# Fitting a helical minibinder to a phage integrase domain

The target is a phage integrase SAM-like domain-containing protein from Clostridium.

Target sequence: MCLKDVLEEFILELEMQNYSPRTIKAYRNNNLLMFTFIENEFGVTELEGIQTVYIKDYIKFLQKNKRKVSYINGIIKSFRAFFKYAVNEEYIENNPVL

Starting minibinder: DLKRLIDIVIRFLQRLKRKRDEARRREGGREAAEEAIRRMRALLQAFLNLLGEGEAPPEIKERIRRVIEAGEFNVDLAIRILREFKAQL

In silico complex, binder last:
Amino acid sequence: MCLKDVLEEFILELEMQNYSPRTIKAYRNNNLLMFTFIENEFGVTELEGIQTVYIKDYIKFLQKNKRKVSYINGIIKSFRAFFKYAVNEEYIENNPVL
Amino acid sequence: DLKRLIDIVIRFLQRLKRKRDEARRREGGREAAEEAIRRMRALLQAFLNLLGEGEAPPEIKERIRRVIEAGEFNVDLAIRILREFKAQL
Repeated sequence: MCLKDVLEEFILELEMQNYSPRTIKAYRNNNLLMFTFIENEFGVTELEGIQTVYIKDYIKFLQKNKRKVSYINGIIKSFRAFFKYAVNEEYIENNPVL
Repeated sequence: DLKRLIDIVIRFLQRLKRKRDEARRREGGREAAEEAIRRMRALLQAFLNLLGEGEAPPEIKERIRRVIEAGEFNVDLAIRILREFKAQL
């Protein structure tokens, strides 16, 4: 399953739950940036190919270039919510975000 | 891409339809079936909200609104309208 397609499903789910437009935009942008990094670094664009190590490498990249812990924690919350959706829909068995 | 978004919405409606039908078969499942219907209405409304101005003919939007607002929710009609819309693209 293409990551970008599953992301659009997740955005529809947030719309259905009446999340604010600001929150939806943040969740979309945070996950899309991670997907772009993973594609560029590992060549993976499919949901089933995502590994915890790829997400950890993105977080390390952010830590190297960012000082605010709260910013990184908010971004991790965005990833966790997306992959929790994917687990709930049975697209994957385990959430790769620890 | 609008065609891809329509396919995603149809698949999501089909999952919610299955949840409704499964809930209707079990004792005490009325509330879960009604929740699935509320989520199907919300999904169609979310689709309308994501459409930009001019991305859909006004008649397509109006037909979708009528399905959302109907007293009895017709998911098969909703899917048919979405397939007709996709075919025009």

Every structure here is a computed model, and every binding outcome is a prediction drawn from those models, not a measurement.

## The contact faces of helices 1 and 2

The starting design is the first reference, the best design so far against which a candidate is judged. Changing its Arg15 to Tyr is predicted to impair binding severely. From helix 1, the arginine forms salt bridges with target Glu9 and Glu89 and a hydrogen bond to target Tyr91. Tyrosine can donate a hydrogen bond but has no positive charge to offer the glutamates, which may be why the candidate has no reliable docking position.

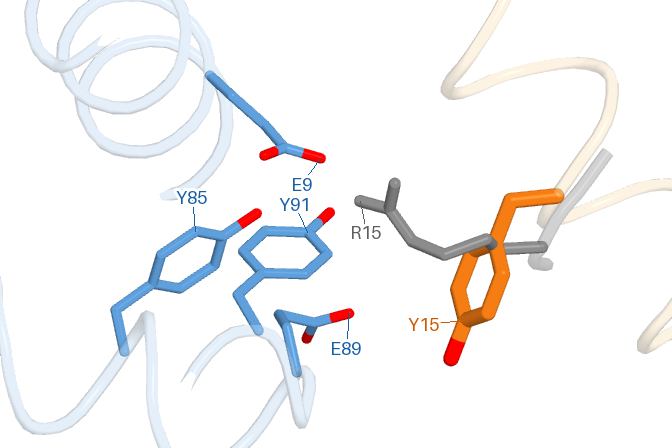
Binder Arg15 to Tyr, with the old side chain in gray, the new one in orange, and target Glu9, Tyr85, Glu89 and Tyr91 in blue. Each close-up shows one of several predicted models, with close polar atoms joined by dashes; the text counts only contacts that most of the models share.

On binder helix 2, Leu43 to Gln is expected to hurt. Leucine rests against target Leu12 and Met16, whereas glutamine keeps only Leu12. Binder Phe12 and Arg39 also lose Met16, and new contacts elsewhere, including a salt bridge from binder Arg11 to target Asp5, do not compensate. A polar amide seems a poor match for this greasy patch.

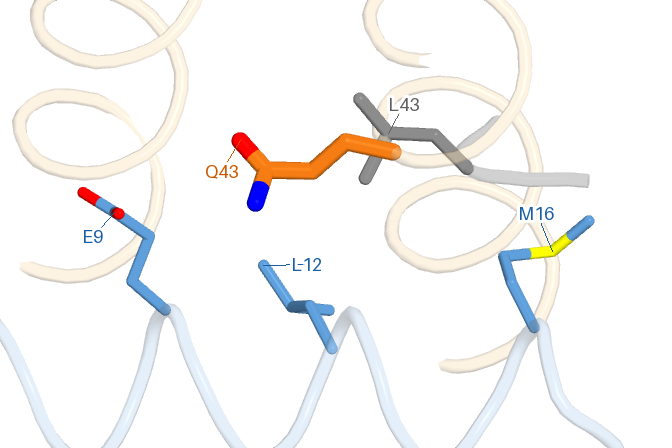
Binder Leu43 to Gln, beside target Glu9, Leu12 and Met16.

One residue earlier, Ala42 to Phe gives a candidate that is far inferior by the score. Alanine's methyl group lies against target Met16, and with phenylalanine there the binder cannot be placed with confidence. The likely problem is space, since a gap that suits a methyl may not admit a ring.

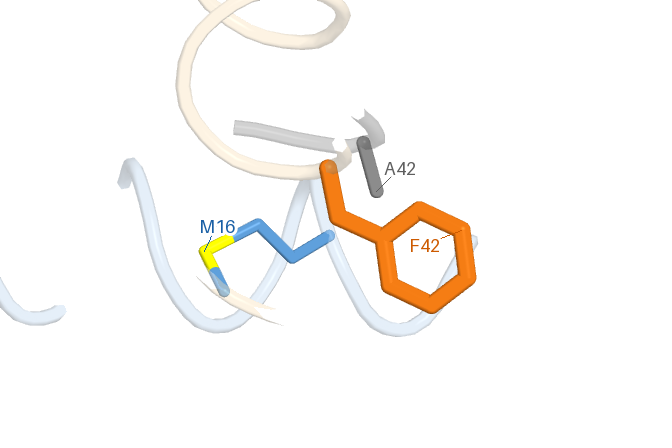
Binder Ala42 to Phe, next to target Met16.

## In and around the interface helices

The next candidate combines Ile37 to Thr and Met40 to Glu in helix 2 with Val67 to Ala in helix 3, and it is predicted to improve binding. None of these binder positions touches the target consistently, before or after, so the contacts do not explain the gain, and no single substitution can take the credit. All three are carried into the new reference.

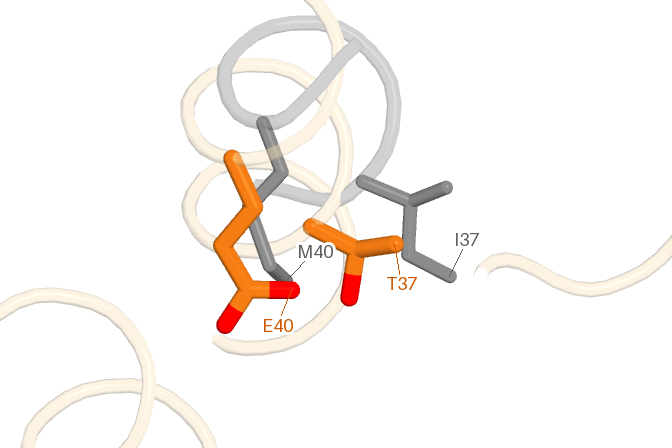
Binder Ile37 to Thr and Met40 to Glu, with no target residue near enough to draw.

Further along helix 2, Leu50 to Pro is inferior by the score. Leucine leans on target Leu12 and Glu15, while proline makes no lasting contact. Binder Ile8 also loses target Glu9, and binder Val9 loses target Leu12. Proline lacks the backbone hydrogen that helps hold a helix together, so local distortion may add to the cost.

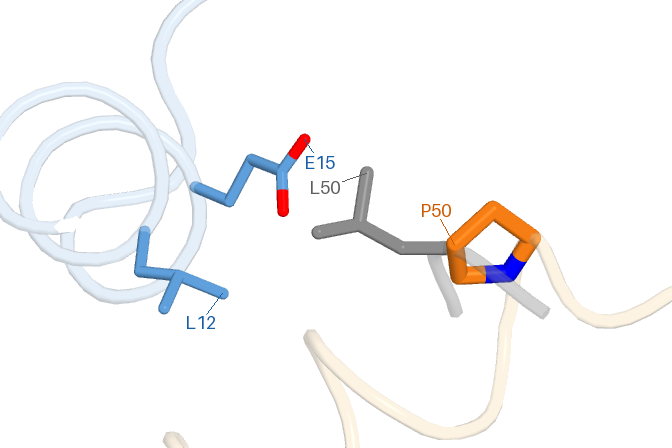
Binder Leu50 to Pro, near target Leu12 and Glu15.

Back on helix 1, Arg15 to Ser is expected to hurt badly. In the current reference, the arginine pairs with target Glu9 and Glu89 and hydrogen-bonds to target Tyr85 and Tyr91. Serine yields no trustworthy complex, plausibly because a short, neutral side chain can neither span this cluster nor balance its charge.

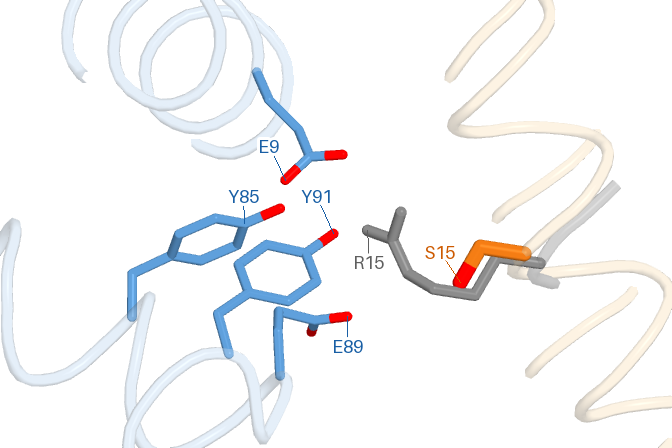
Binder Arg15 to Ser, among target Glu9, Tyr85, Glu89 and Tyr91.

Changing Ala46 to Ile on helix 2 is predicted to impair binding. Alanine touches target Glu15, and isoleucine reaches Met16 as well, but binder Arg39 and Leu43 both lose that methionine. Target Leu12, meanwhile, trades binder Val9 for Phe12. The larger side chain may be winning its new contact at its neighbors' expense.

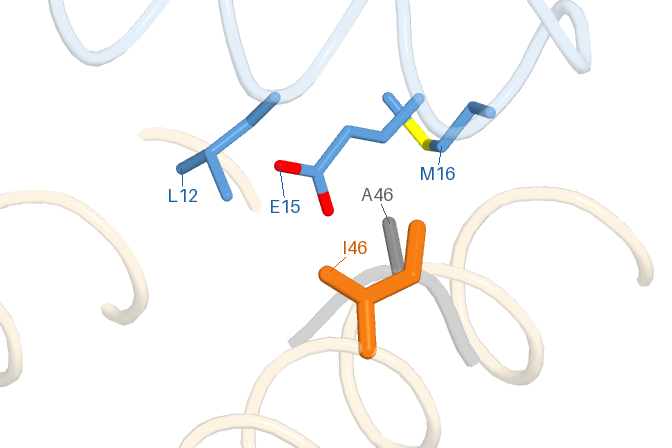
Binder Ala46 to Ile, facing target Leu12, Glu15 and Met16.

A candidate with Lys19 to Gly, in helix 1, is inferior by the score. The lysine forms a salt bridge with target Glu89, and glycine puts nothing in its place. Losing that charge pair is the simplest explanation, though glycine's tendency to loosen helices could also contribute.

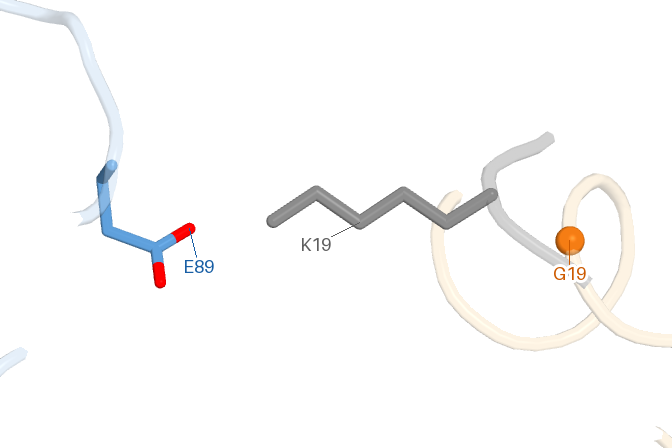
Binder Lys19 to Gly, opposite target Glu89.

Together, Arg4 to Met, Arg39 to Met and Leu50 to Tyr are predicted to impair binding greatly. In the reference, binder Arg4 pairs with target Asp5, binder Arg39 pairs with target Glu13 and Glu89 while touching Met16, and binder Leu50 lies on target Leu12 and Glu15.

The candidate docks differently. Its Met4 meets target Phe61, its Met39 meets target Lys4, and its Tyr50 sits against target Phe61, Leu62 and Arg67, with a backbone hydrogen bond to Arg67. Removing the positive charges may make the original acidic site less attractive, but the three effects cannot be separated.

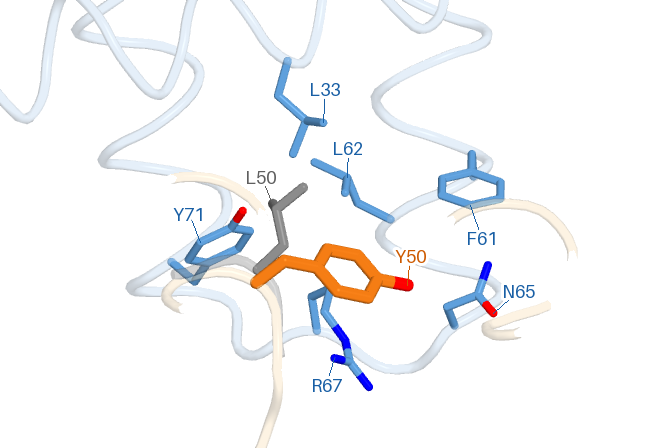
Binder Leu50 to Tyr, with the old binder overlaid on the new pose, near target Leu33, Phe61, Leu62, Asn65, Arg67 and Tyr71.

Arg15 to Met is far inferior by the score. In place of arginine's salt bridges and hydrogen bonds, methionine only grazes target Glu89 and Tyr91. Binder Phe12 gains target Glu9, but binder Ile8 and Val9 lose target Asp5 and Leu12, respectively. Aromatic, small polar and long nonpolar replacements have now all fared poorly, which suggests that arginine's charged, hydrogen-bonding tip is what matters.

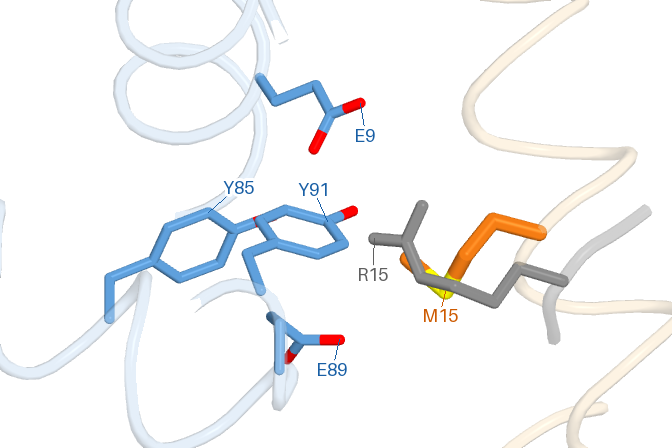
Binder Arg15 to Met, with target Glu9, Tyr85, Glu89 and Tyr91.

## Around target Leu12 and Met16

On binder helix 2, Leu43 to Met is expected to hurt a great deal. Leucine's packing against target Leu12 and Met16 gives way to a complex with no dependable arrangement. Both side chains are hydrophobic and similar in size, so leucine's branched shape probably counts as well as its greasiness.

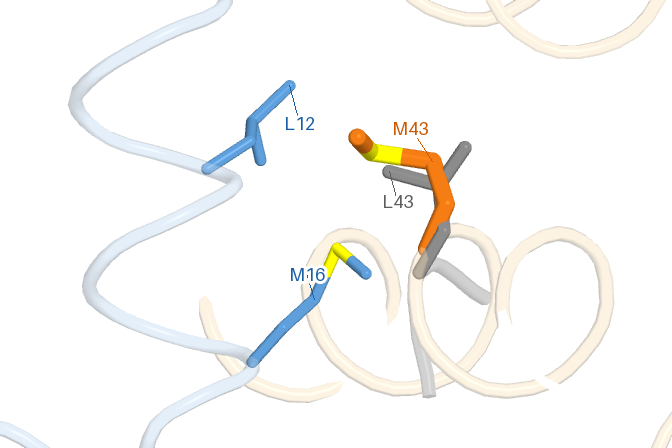
Binder Leu43 to Met, beside target Leu12 and Met16.

Combining Phe12 to Met, Leu43 to Ala and Ala46 to Leu is predicted to impair binding sharply. In the reference, binder Phe12 and Leu43 share target Met16, with Leu43 also on target Leu12 and binder Ala46 on target Glu15. The candidate has no convincing bound position. Redistributing bulk may spoil the fit, although no one substitution can be blamed.

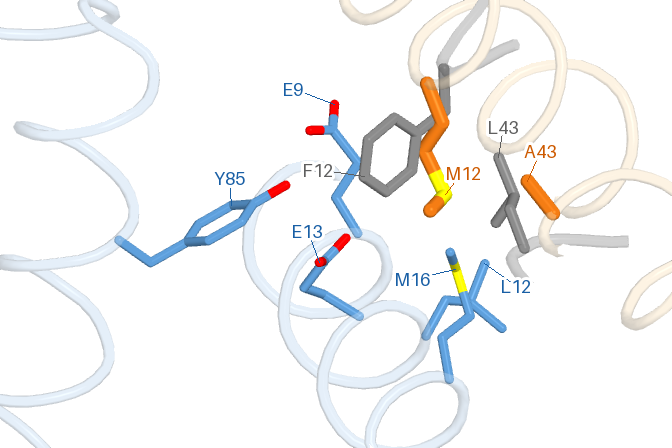
Binder Phe12 to Met and Leu43 to Ala, with target Glu9, Leu12, Glu13, Met16 and Tyr85.

With Ala46 to Val, the candidate is superior by the score and becomes the reference. Valine keeps target Glu15 and adds Met16. Binder Leu5 and Phe12 pick up target Leu12 as binder Val9 lets it go, and binder Leu50 eases off target Glu15.

Isoleucine reaches the same target residues from this position, but only valine leaves binder Arg39 and Leu43 in contact with target Met16. Being one carbon smaller, it appears to fill the available space without crowding its neighbors.

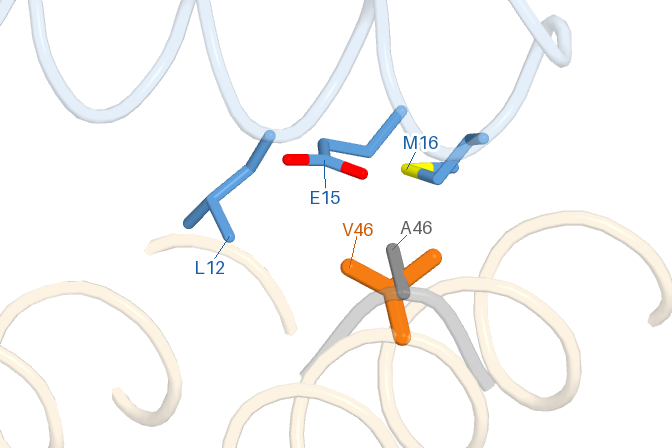
Binder Ala46 to Val, facing target Leu12, Glu15 and Met16.

## The acidic rim and the patch it borders

In helix 1, Ile8 to His is expected to hurt substantially. Isoleucine nestles against target Asp5, Glu8 and Glu9, while histidine leaves the binder's placement uncertain. Acidic residues have nonpolar carbons as well as charged tips, and a branched hydrocarbon may fit against these better than a flat, polar ring.

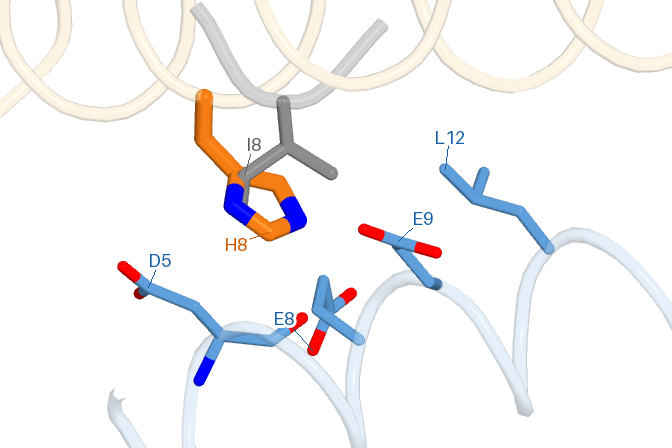
Binder Ile8 to His, with the variant overlaid on the earlier design's pose, near target Asp5, Glu8, Glu9 and Leu12.

A candidate carrying Arg39 to Asp, Ala42 to Thr and Leu43 to Phe, all on helix 2, is far inferior by the score. Each original residue touches target Met16, and the arginine also pairs with target Glu13. No credible complex emerges after the change. Charge repulsion and added bulk are both plausible causes, and this candidate cannot tell them apart.

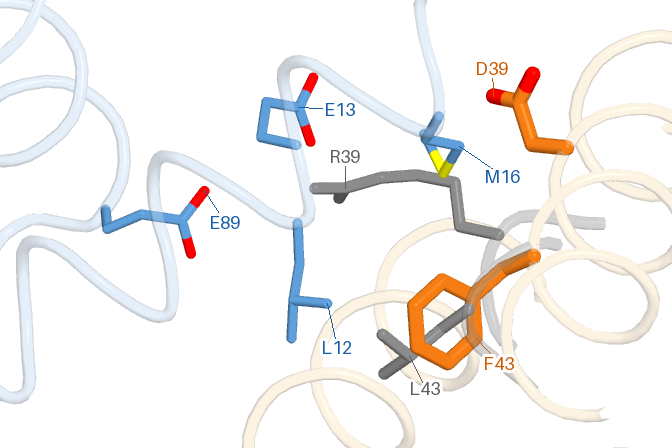
Binder Leu43 to Phe and Arg39 to Asp, with target Leu12, Glu13, Met16 and Glu89.

On its own, Arg39 to Val is predicted to impair binding heavily. Arginine offers both a charge for target Glu13 and a long stem that can lie along target Met16. Valine has neither the charge nor the reach, which probably explains why the model finds no reliable way to seat the binder.

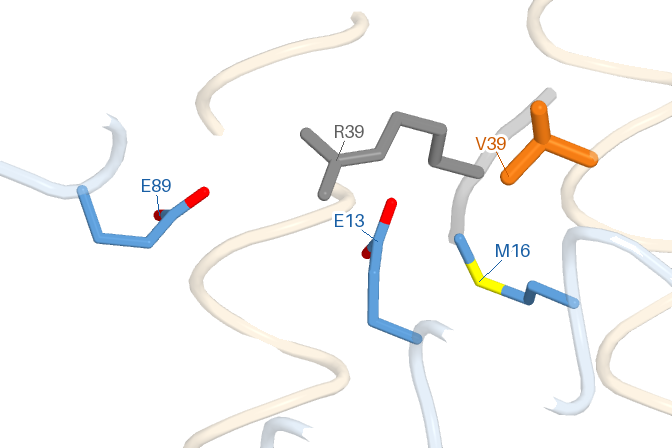
Binder Arg39 to Val, near target Glu13, Met16 and Glu89.

Leu50 to Arg is expected to help, and it is kept in the new reference. Leucine at this helix 2 position now only brushes target Leu12 and Glu15. Arginine lies against Leu12 and forms salt bridges with target Glu8 and Glu15, suiting a spot where nonpolar surface meets acidic surface. These gains apparently outweigh the nearby positive charge of target Arg28 and the loss of binder Leu5 and Phe12 contacts with target Leu12.

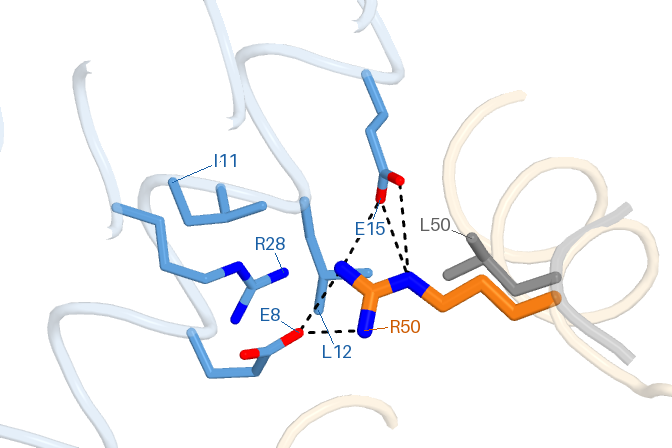
Binder Leu50 to Arg, among target Glu8, Ile11, Leu12, Glu15 and Arg28.

Tried alone, Leu43 to Phe is far inferior by the score. The ring keeps leucine's contacts with target Leu12 and Met16 and adds Glu9, while binder Arg15 and Val46 gain packing against target Tyr91 and Leu12, respectively. However, binder Phe12 loses target Met16, and binder Arg15 loses its hydrogen bond to target Tyr85. The extra bulk seems to disturb interactions worth more than those it creates.

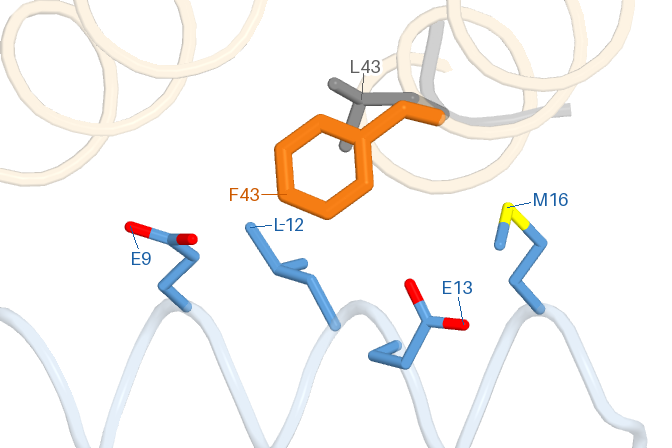
Binder Leu43 to Phe, beside target Glu9, Leu12, Glu13 and Met16.

## What this target wants from a binder

The best design carries Ile37 to Thr, Met40 to Glu, Ala46 to Val, Leu50 to Arg and Val67 to Ala. It is far superior to the start by the score, and its interface is predicted with confidence.

Final minibinder: DLKRLIDIVIRFLQRLKRKRDEARRREGGREAAEEATRRERALLQVFLNRLGEGEAPPEIKERIRRAIEAGEFNVDLAIRILREFKAQL

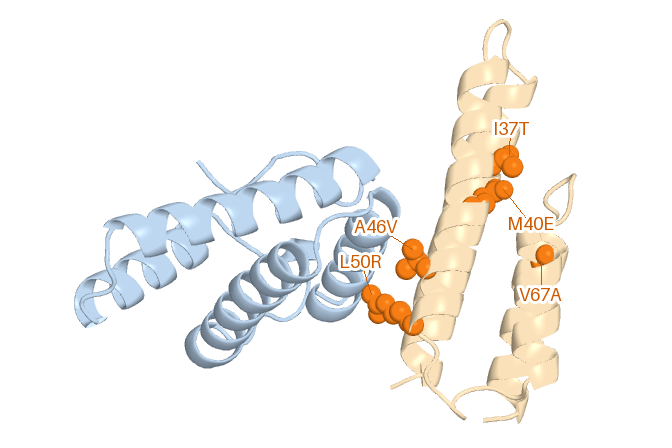
The whole final complex, with the target in pale blue, the binder in pale orange, and side chains that differ from the start as orange spheres.

The predictions favor a snug nonpolar center over target Leu12 and Met16. On the binder, that means leucine at 43, a small residue such as alanine at 42, and valine at 46, with Phe12 alongside. Binder Ile8 extends the packing toward target Asp5, Glu8 and Glu9.

Around that center, they favor long, positively charged side chains. Binder Arg15 engages target Glu9, Glu89, Tyr85 and Tyr91, and binder Lys19 adds a salt bridge to target Glu89. Binder Arg39 pairs with target Glu13 and Glu89, and binder Arg50 with target Glu8 and Glu15. Binder Arg4 pairs with target Asp5, although, like Phe12, it is never changed alone.

The predictions argue against removing the charge at binder positions 15, 19 or 39, putting histidine at 8 or proline at 50, and enlarging the center with phenylalanine at 42 or isoleucine at 46. At position 43, every replacement tried fares worse than leucine, even methionine. A new contact is best judged by what it costs the residues around it.